Substitutions in an antibody against a Flavobacterium cystatin domain

The target was a cystatin domain-containing protein from Flavobacterium, or possibly one domain of it: MSDNAQLENETLLGGWTNYHAPTPADLAVFSEALNGLLGVRYRPTLVATQIVSGTNYRFQCIASVVHSGLTYDVIASIYRPLRGKSVLVEITPI

The starting binder was an antibody Fv, made of heavy-chain and light-chain variable domains: VH: QVQLVQSGAEVKKPGASVKVSCKASGYTFTDYFMEWVRQAPRQGLEWMGEIWPYYNIKRLNQKFKDRVTMTRDTSTSTVYMELSSLRSEDTAVYYCARLHYELGLDYWGQGTLVTVSS VL: DIVMTQTPLSLSVTPGQPASISCRSSQSLLRSDGYTFLYWYLHKPGQPPQLLIYEVSNRASGVPDRFSGSGSGTDFTLKISRVEAEDVGVYYCMQISGLSTTFGGGTKVEIK

In silico complex, binder last:
Amino acid sequence: MSDNAQLENETLLGGWTNYHAPTPADLAVFSEALNGLLGVRYRPTLVATQIVSGTNYRFQCIASVVHSGLTYDVIASIYRPLRGKSVLVEITPI
Amino acid sequence: QVQLVQSGAEVKKPGASVKVSCKASGYTFTDYFMEWVRQAPRQGLEWMGEIWPYYNIKRLNQKFKDRVTMTRDTSTSTVYMELSSLRSEDTAVYYCARLHYELGLDYWGQGTLVTVSS
Amino acid sequence: DIVMTQTPLSLSVTPGQPASISCRSSQSLLRSDGYTFLYWYLHKPGQPPQLLIYEVSNRASGVPDRFSGSGSGTDFTLKISRVEAEDVGVYYCMQISGLSTTFGGGTKVEIK
């Protein structure tokens, strides 16, 4: 029996993907959730996803504080529901 | 309706520490940096540093870095500034102020007079 | 640190007359992203500082239109077209940069 079948089943049951470069669709989700709100600019570099009732996203980002220019690495967690707008769940430092 | 309410005046002896509180209301506490600014008698305004309550990230004026500690309590929407090893020249009114990314220091606390005397 | 130098140190103004306050920075405040984080505050006795002007020339909410800010690079000006009794206090410019926030030394405005 294939180990690949069990891995694919675990992913289909709400497992997280590996981190990969964001697609244009991923970046649209990001922009909808984070556009312009906190005086910090977030540049997404990698993304992982999890299928639920909708989709959970984890974006690795470089955060730049507008007033100071200080940078640091974070994970932006976003939920895209089946209906409605993507929403920011949390931002956590790495 | 944004309000910053600071703790009351304090009288301290040289060598002691003082901890001033600043309680925020009327906005999302963790979304804005909080700044600390002081004014000694007959002097101008002097920036002491800032704290971002969301990440507990701080930037301190190098003049004070060894004597100032900034903390926050997100459950009470309160920031604290503690200044240690007090000297007479630390006698000042201490202000907290919210940093809005566009407007700058847009809302200020009422100020806390700290007097350091023998 | 960016040093902010204000002139004059004090003004004594007849009510209804204009006033002009200069603020000069030790290096350009123009950022590569086009922003200039320069602010003007009024500090009246017994009150906290009050924001007047943000980002060089924009009046804060509730600030009368007799206040105007201008300038670029290293040279900035606050003008009061007609000084009123309520305008008495100490005026400060302030800059925000990556290293620190610094204030000018202040300009005291009094009524003759």

Residues are numbered sequentially along each chain, not by an antibody scheme. The site spanned three stretches of the target: a loop running into a strand from G36 to Y42, two strands and their connecting loop from A63 to V74, and a strand segment from I91 to P93. All structures and binding effects here were computed rather than measured, and they may be mistaken.

The first variant combined Y to A at heavy-chain position 55, D to Y at light-chain position 33 and G to H at light-chain position 98. The starting antibody could not be placed reliably on the target, so the old residues had no known contacts. Upon these substitutions, the complex was predicted to form less readily. The variant's placement was also uncertain, leaving no structural explanation, and the start remained the parent sequence, the best so far and the basis for the next variant.

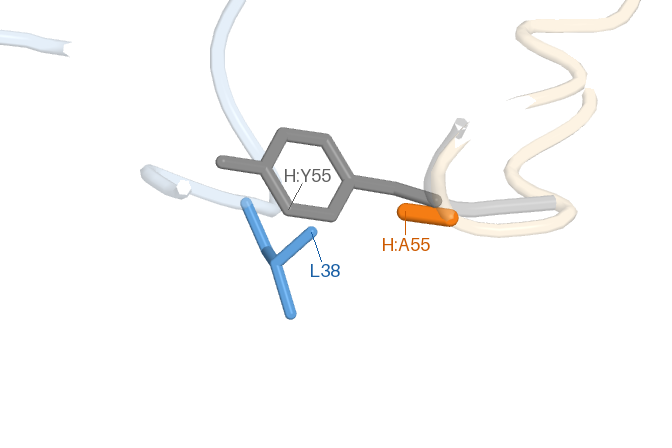
Y to A at heavy-chain position 55 is shown with target L38, with the old side chain in gray, the new one in orange and the target in blue. Here and below, any dashes link polar atoms that lie close in one sampled model; the text follows the consensus of the predictions, so the two can differ.

Next came D to N at heavy-chain position 31 and Y to L at heavy-chain position 54, again with no known contacts for the old residues. Predicted binding improved, and this became the parent sequence. The antibody now had a defined position, with heavy-chain N31 grazing target L38 and heavy-chain L54 just reaching target Y42 and I91. Shedding a charge and trimming a ring may have suited these largely hydrophobic neighbors, though neither change was tested alone.

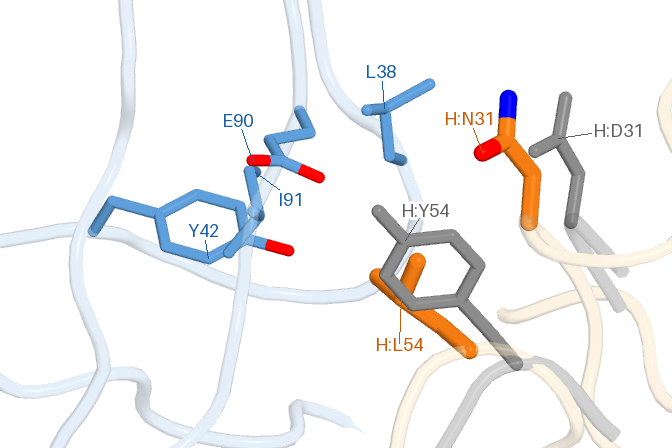
Y to L at heavy-chain position 54 and D to N at heavy-chain position 31 are shown with target L38, Y42, E90 and I91.

The third variant paired N to Y at heavy-chain position 31, beside target L38, with W to I at heavy-chain position 52, where the tryptophan lay against target V40, V65 and Y72. The pair was a predicted loss for binding and was dropped. No dependable arrangement emerged, but isoleucine may have been too small to span the patch that tryptophan covered.

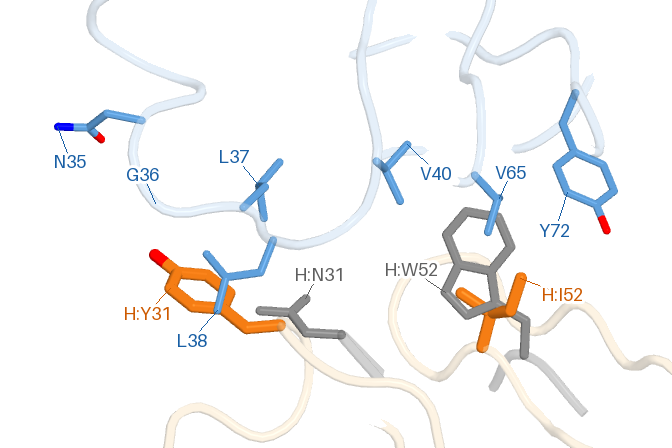
W to I at heavy-chain position 52 and N to Y at heavy-chain position 31 are shown with target L37, L38, V40, V65 and Y72.

F to A at heavy-chain position 33 was tested alone, at a ring that rested on target V65 and H67. Upon this substitution, the modelled complex formed far less readily, and the parent sequence stood. The antibody no longer had a clear position, probably because a methyl group left empty the space the ring had filled.

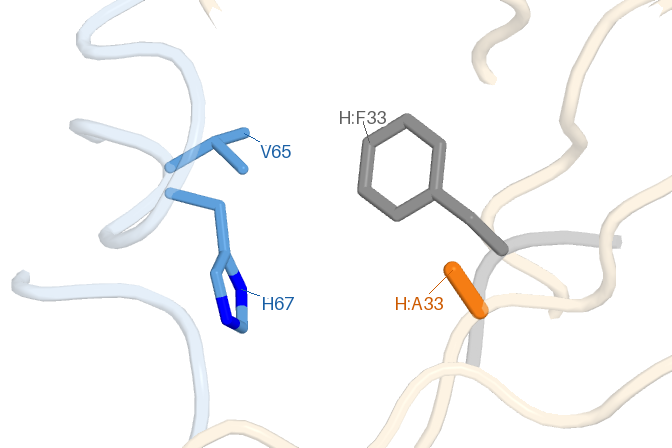
F to A at heavy-chain position 33 is shown with target V65 and H67.

Another variant joined N to L at heavy-chain position 31 with I to L at light-chain position 96. The asparagine had brushed target L38, and the isoleucine had pressed against target H67. Predicted binding deteriorated sharply, so neither was kept. The new contacts could not be assigned. Losing a polar amide or moving a side-chain branch beside target H67 could each have mattered.

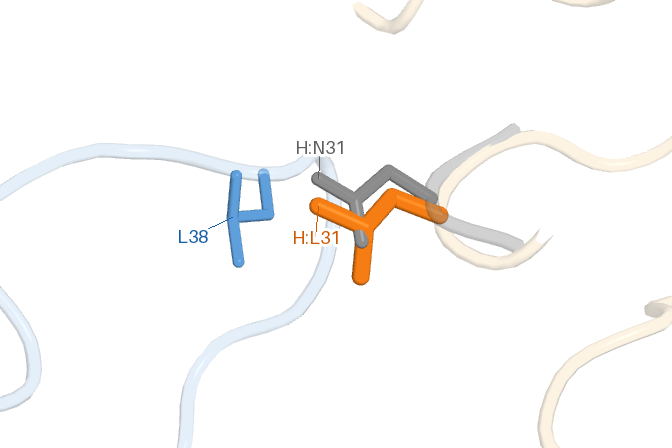
N to L at heavy-chain position 31 is shown with target L38.

I to Y at heavy-chain position 57 and Y to F at heavy-chain position 101 then came with G to L at light-chain position 98. The old residues had met target Y72, G39 and, faintly, S68, respectively. The set was a large predicted loss for binding and was discarded. Without a trustworthy model of the complex, crowding by the larger tyrosine or leucine was only a guess.

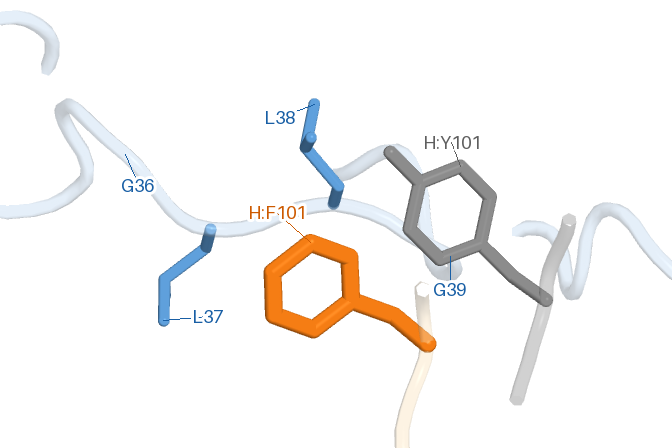
Y to F at heavy-chain position 101 is shown with target G36, L37, L38 and G39.

The seventh variant made Y to F at heavy-chain position 55 and I to V at light-chain position 96. The tyrosine had covered target V74, I91, T92 and P93, while the isoleucine touched target H67. With these substitutions, the complex was expected to form less readily, and the parent sequence stayed. The antibody shifted, putting heavy-chain F55 on target Y72, V74 and P93, while light-chain V96 still met target H67. Heavy-chain N31 gained a hydrogen bond to target Y42, and heavy-chain Y32 reached target L38 and G39. This mix of gained and lost contacts did not clearly explain the result.

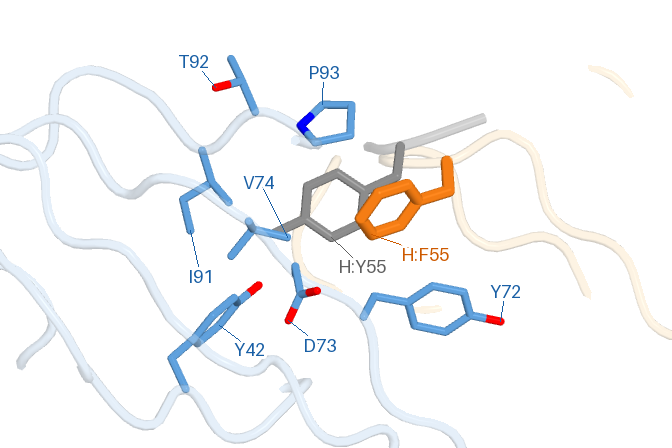
Y to F at heavy-chain position 55 is shown with target Y72, V74, I91, T92 and P93.

N to L at heavy-chain position 31, near target L38, appeared again with E to T at heavy-chain position 50 and R to Q at light-chain position 31. The glutamate had hydrogen-bonded to target H67, and the arginine to the backbone of target V66 and H67. Computed binding deteriorated greatly, and the variant was set aside. Its position was unresolved, but the shorter, uncharged threonine and glutamine plausibly could not keep those bonds to the loop.

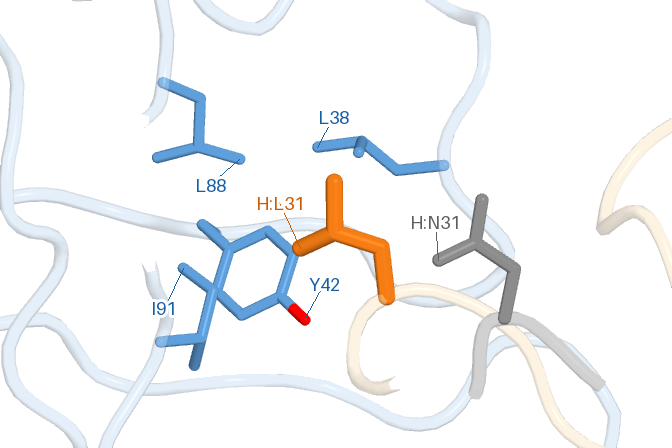
N to L at heavy-chain position 31 is shown with target L38, Y42, L88 and I91.

The next pair was F to M at light-chain position 37 and G to D at light-chain position 98. The phenylalanine had leaned on target V66 and H67, and the glycine had skimmed target S68. This was a predicted loss for binding and was not carried forward. No reliable contacts could be read, though either losing a flat ring or adding a charge beside the loop might have been responsible.

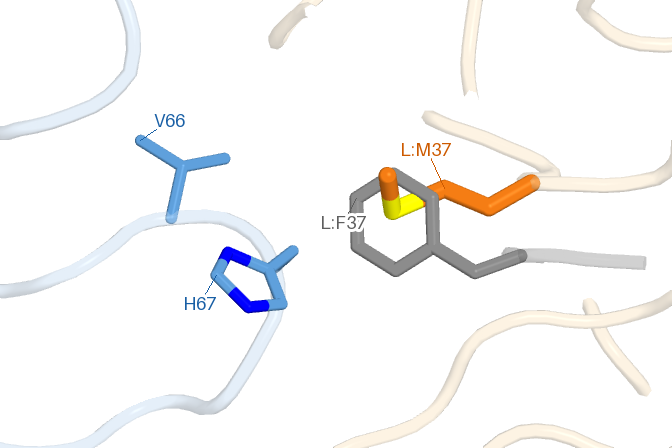
F to M at light-chain position 37 is shown with target V66 and H67.

F to M at heavy-chain position 33 was combined with L to K at heavy-chain position 99. Both old residues had touched target H67, and the phenylalanine also met target V65. Upon these substitutions, the modelled complex formed less readily, leaving the parent sequence in place. The geometry was uncertain, but burying a lysine's charge where leucine had been would be one plausible cost.

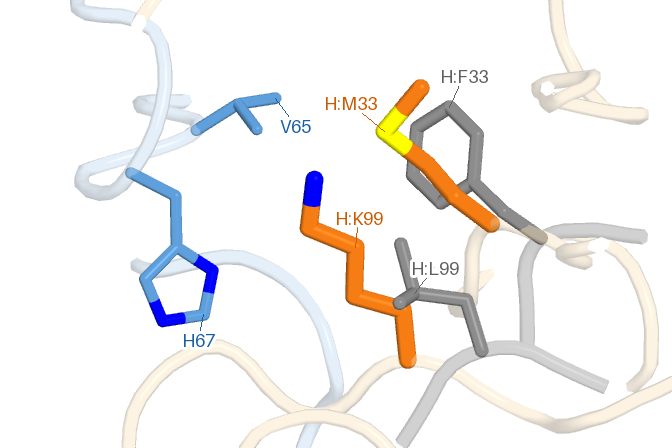
F to M at heavy-chain position 33 and L to K at heavy-chain position 99 are shown with target V65 and H67.

Two arginines changed next, through R to S at heavy-chain position 59 and R to L at light-chain position 31. The first had glanced off target H67, S68 and L70, and the second had hydrogen-bonded to the backbone of target V66 and H67. Predicted binding deteriorated steeply, so both arginines stayed. The variant could not be placed with confidence. Leucine's side chain cannot donate hydrogen bonds, and both variants lacking light-chain R31 fared very poorly, which implicated that residue without isolating it.

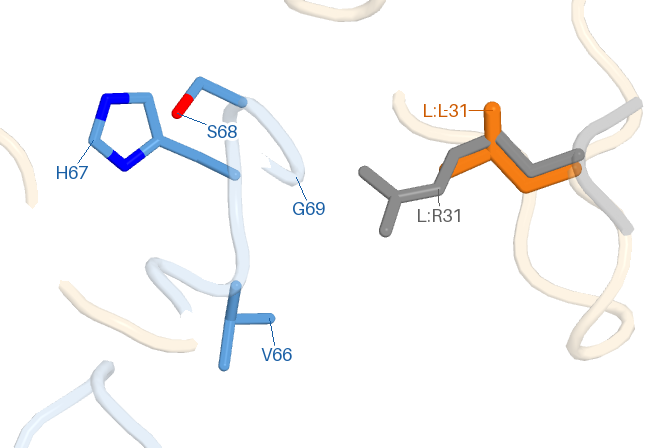
R to L at light-chain position 31 is shown with target V66, H67, S68 and G69.

The twelfth variant carried three heavy-chain substitutions: F to Q at position 33, I to D at position 57 and Y to M at position 101. The phenylalanine had contacted target V65 and H67, the isoleucine target Y72, and the tyrosine target G39. Together they were a predicted gain for binding, and all three entered the parent sequence.

The antibody shifted. Heavy-chain Q33 kept target V65, and heavy-chain D57 both touched and hydrogen-bonded to target Y72. Heavy-chain M101 lay against target L38, R41 and V66, making a backbone-to-backbone hydrogen bond with that leucine. Heavy-chain N31 met target L37 and gained hydrogen bonds with target V40 and Y42, while heavy-chain E50 lost its bond to target H67 and heavy-chain Y55 left target I91. Flexible methionine may have fitted this surface better than a rigid ring, but it was never tested alone.

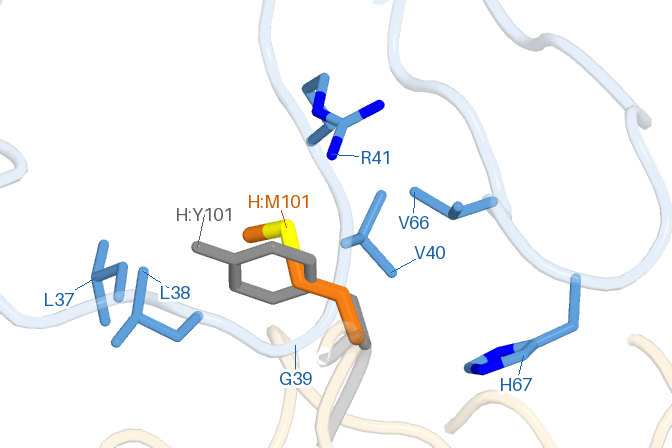
Y to M at heavy-chain position 101 is shown with target L38, G39, R41 and V66.

Q to F at heavy-chain position 33 followed, together with Y to V at heavy-chain position 55. The glutamine had touched target V65, while the tyrosine had rested on target Y72 and P93 and hydrogen-bonded to the backbone of target D73. Computed binding improved, making this the parent sequence. The restored ring reached target V40 as well as V65, and the valine kept target Y72 and P93. Heavy-chain W52 lost target V65, and heavy-chain L54 lost target P93. Fuller hydrophobic contact from the ring may have outweighed these losses, although the compact valine could also have contributed.

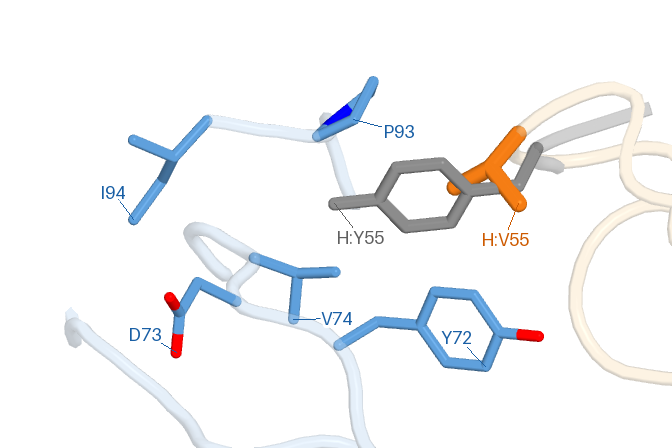
Y to V at heavy-chain position 55 is shown with target Y72, D73, V74, P93 and I94.

F to V at heavy-chain position 33 was then paired with L to A at heavy-chain position 99. The ring had sat on target V40 and V65, and the leucine on target H67. After these substitutions, the complex was predicted to form less readily, and neither was kept. The valine retained only target V65, and the alanine scarcely reached target G39. Heavy-chain W52 regained target V65 and the backbone of heavy-chain M101 hydrogen-bonded to target H67, but this apparently did not make up for the smaller side chains.

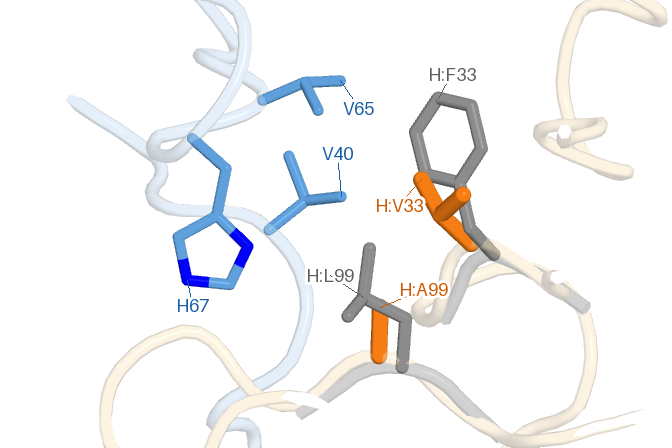
F to V at heavy-chain position 33 and L to A at heavy-chain position 99 are shown with target V40, V65 and H67.

D to I at heavy-chain position 57 was tested by itself, replacing an aspartate that touched and hydrogen-bonded to target Y72. The substitution was a predicted gain for binding and was kept. The isoleucine lay against target Y72 and P93, and the antibody shifted again. Heavy-chain N31 traded its hydrogen bonds with target V40 and Y42 for bonds to the backbone of target G36 and L38, while heavy-chain T28 left target L37. A nonpolar side chain probably suited the tyrosine and proline rings better than a charged one, whose hydrogen bond came at the price of shedding water.

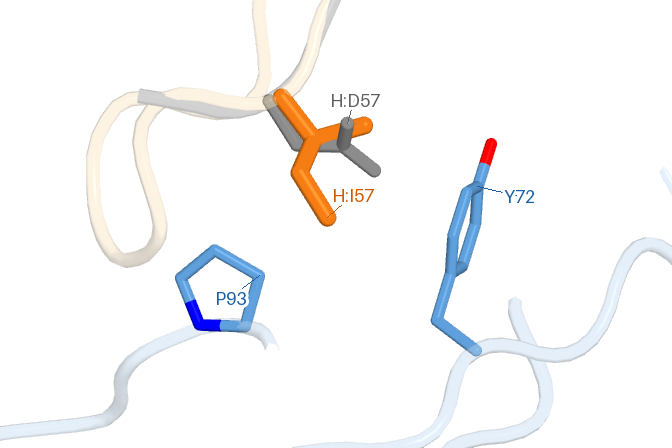
D to I at heavy-chain position 57 is shown with target Y72 and P93.

That variant was the best overall and was predicted to bind far better than the start. It differed from the start only in the heavy chain, by D to N at position 31, Y to L at position 54, Y to V at position 55 and Y to M at position 101.

Its sequence was: VH: QVQLVQSGAEVKKPGASVKVSCKASGYTFTNYFMEWVRQAPRQGLEWMGEIWPLVNIKRLNQKFKDRVTMTRDTSTSTVYMELSSLRSEDTAVYYCARLHMELGLDYWGQGTLVTVSS VL: DIVMTQTPLSLSVTPGQPASISCRSSQSLLRSDGYTFLYWYLHKPGQPPQLLIYEVSNRASGVPDRFSGSGSGTDFTLKISRVEAEDVGVYYCMQISGLSTTFGGGTKVEIK

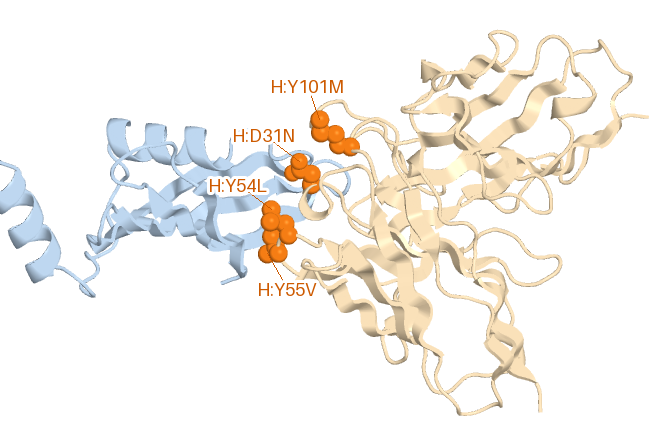
The whole final complex is shown with the target in pale blue, the binder in pale orange and the side chains that differ from the start as orange spheres.

The predictions favored a binder that enclosed the target's H67 loop. In the final model, heavy-chain F33 and L99 and light-chain F37 and I96 surrounded the histidine with nonpolar surface. Heavy-chain E50 hydrogen-bonded to it, light-chain R31 held the loop's backbone, and light-chain G98 made a backbone hydrogen bond with target S68.

Around that loop, they favored aromatic rings at heavy-chain positions 33 and 52 over target V40, and aliphatic side chains at heavy-chain positions 54, 55 and 57 against target Y72 and I91 to P93. The best design also had a neutral amide at heavy-chain position 31 for the backbone of target G36 and L38, and a flexible methionine at heavy-chain position 101 against target G39 and V66. The clearest things to avoid, each isolated by a single substitution, were alanine in place of the ring at heavy-chain position 33 and aspartate in place of isoleucine at heavy-chain position 57. On the weaker evidence of combined substitutions, the predictions also disfavored shrinking heavy-chain W52, shrinking or charging heavy-chain L99, and removing the side chains that hydrogen-bonded to the target's H67 loop.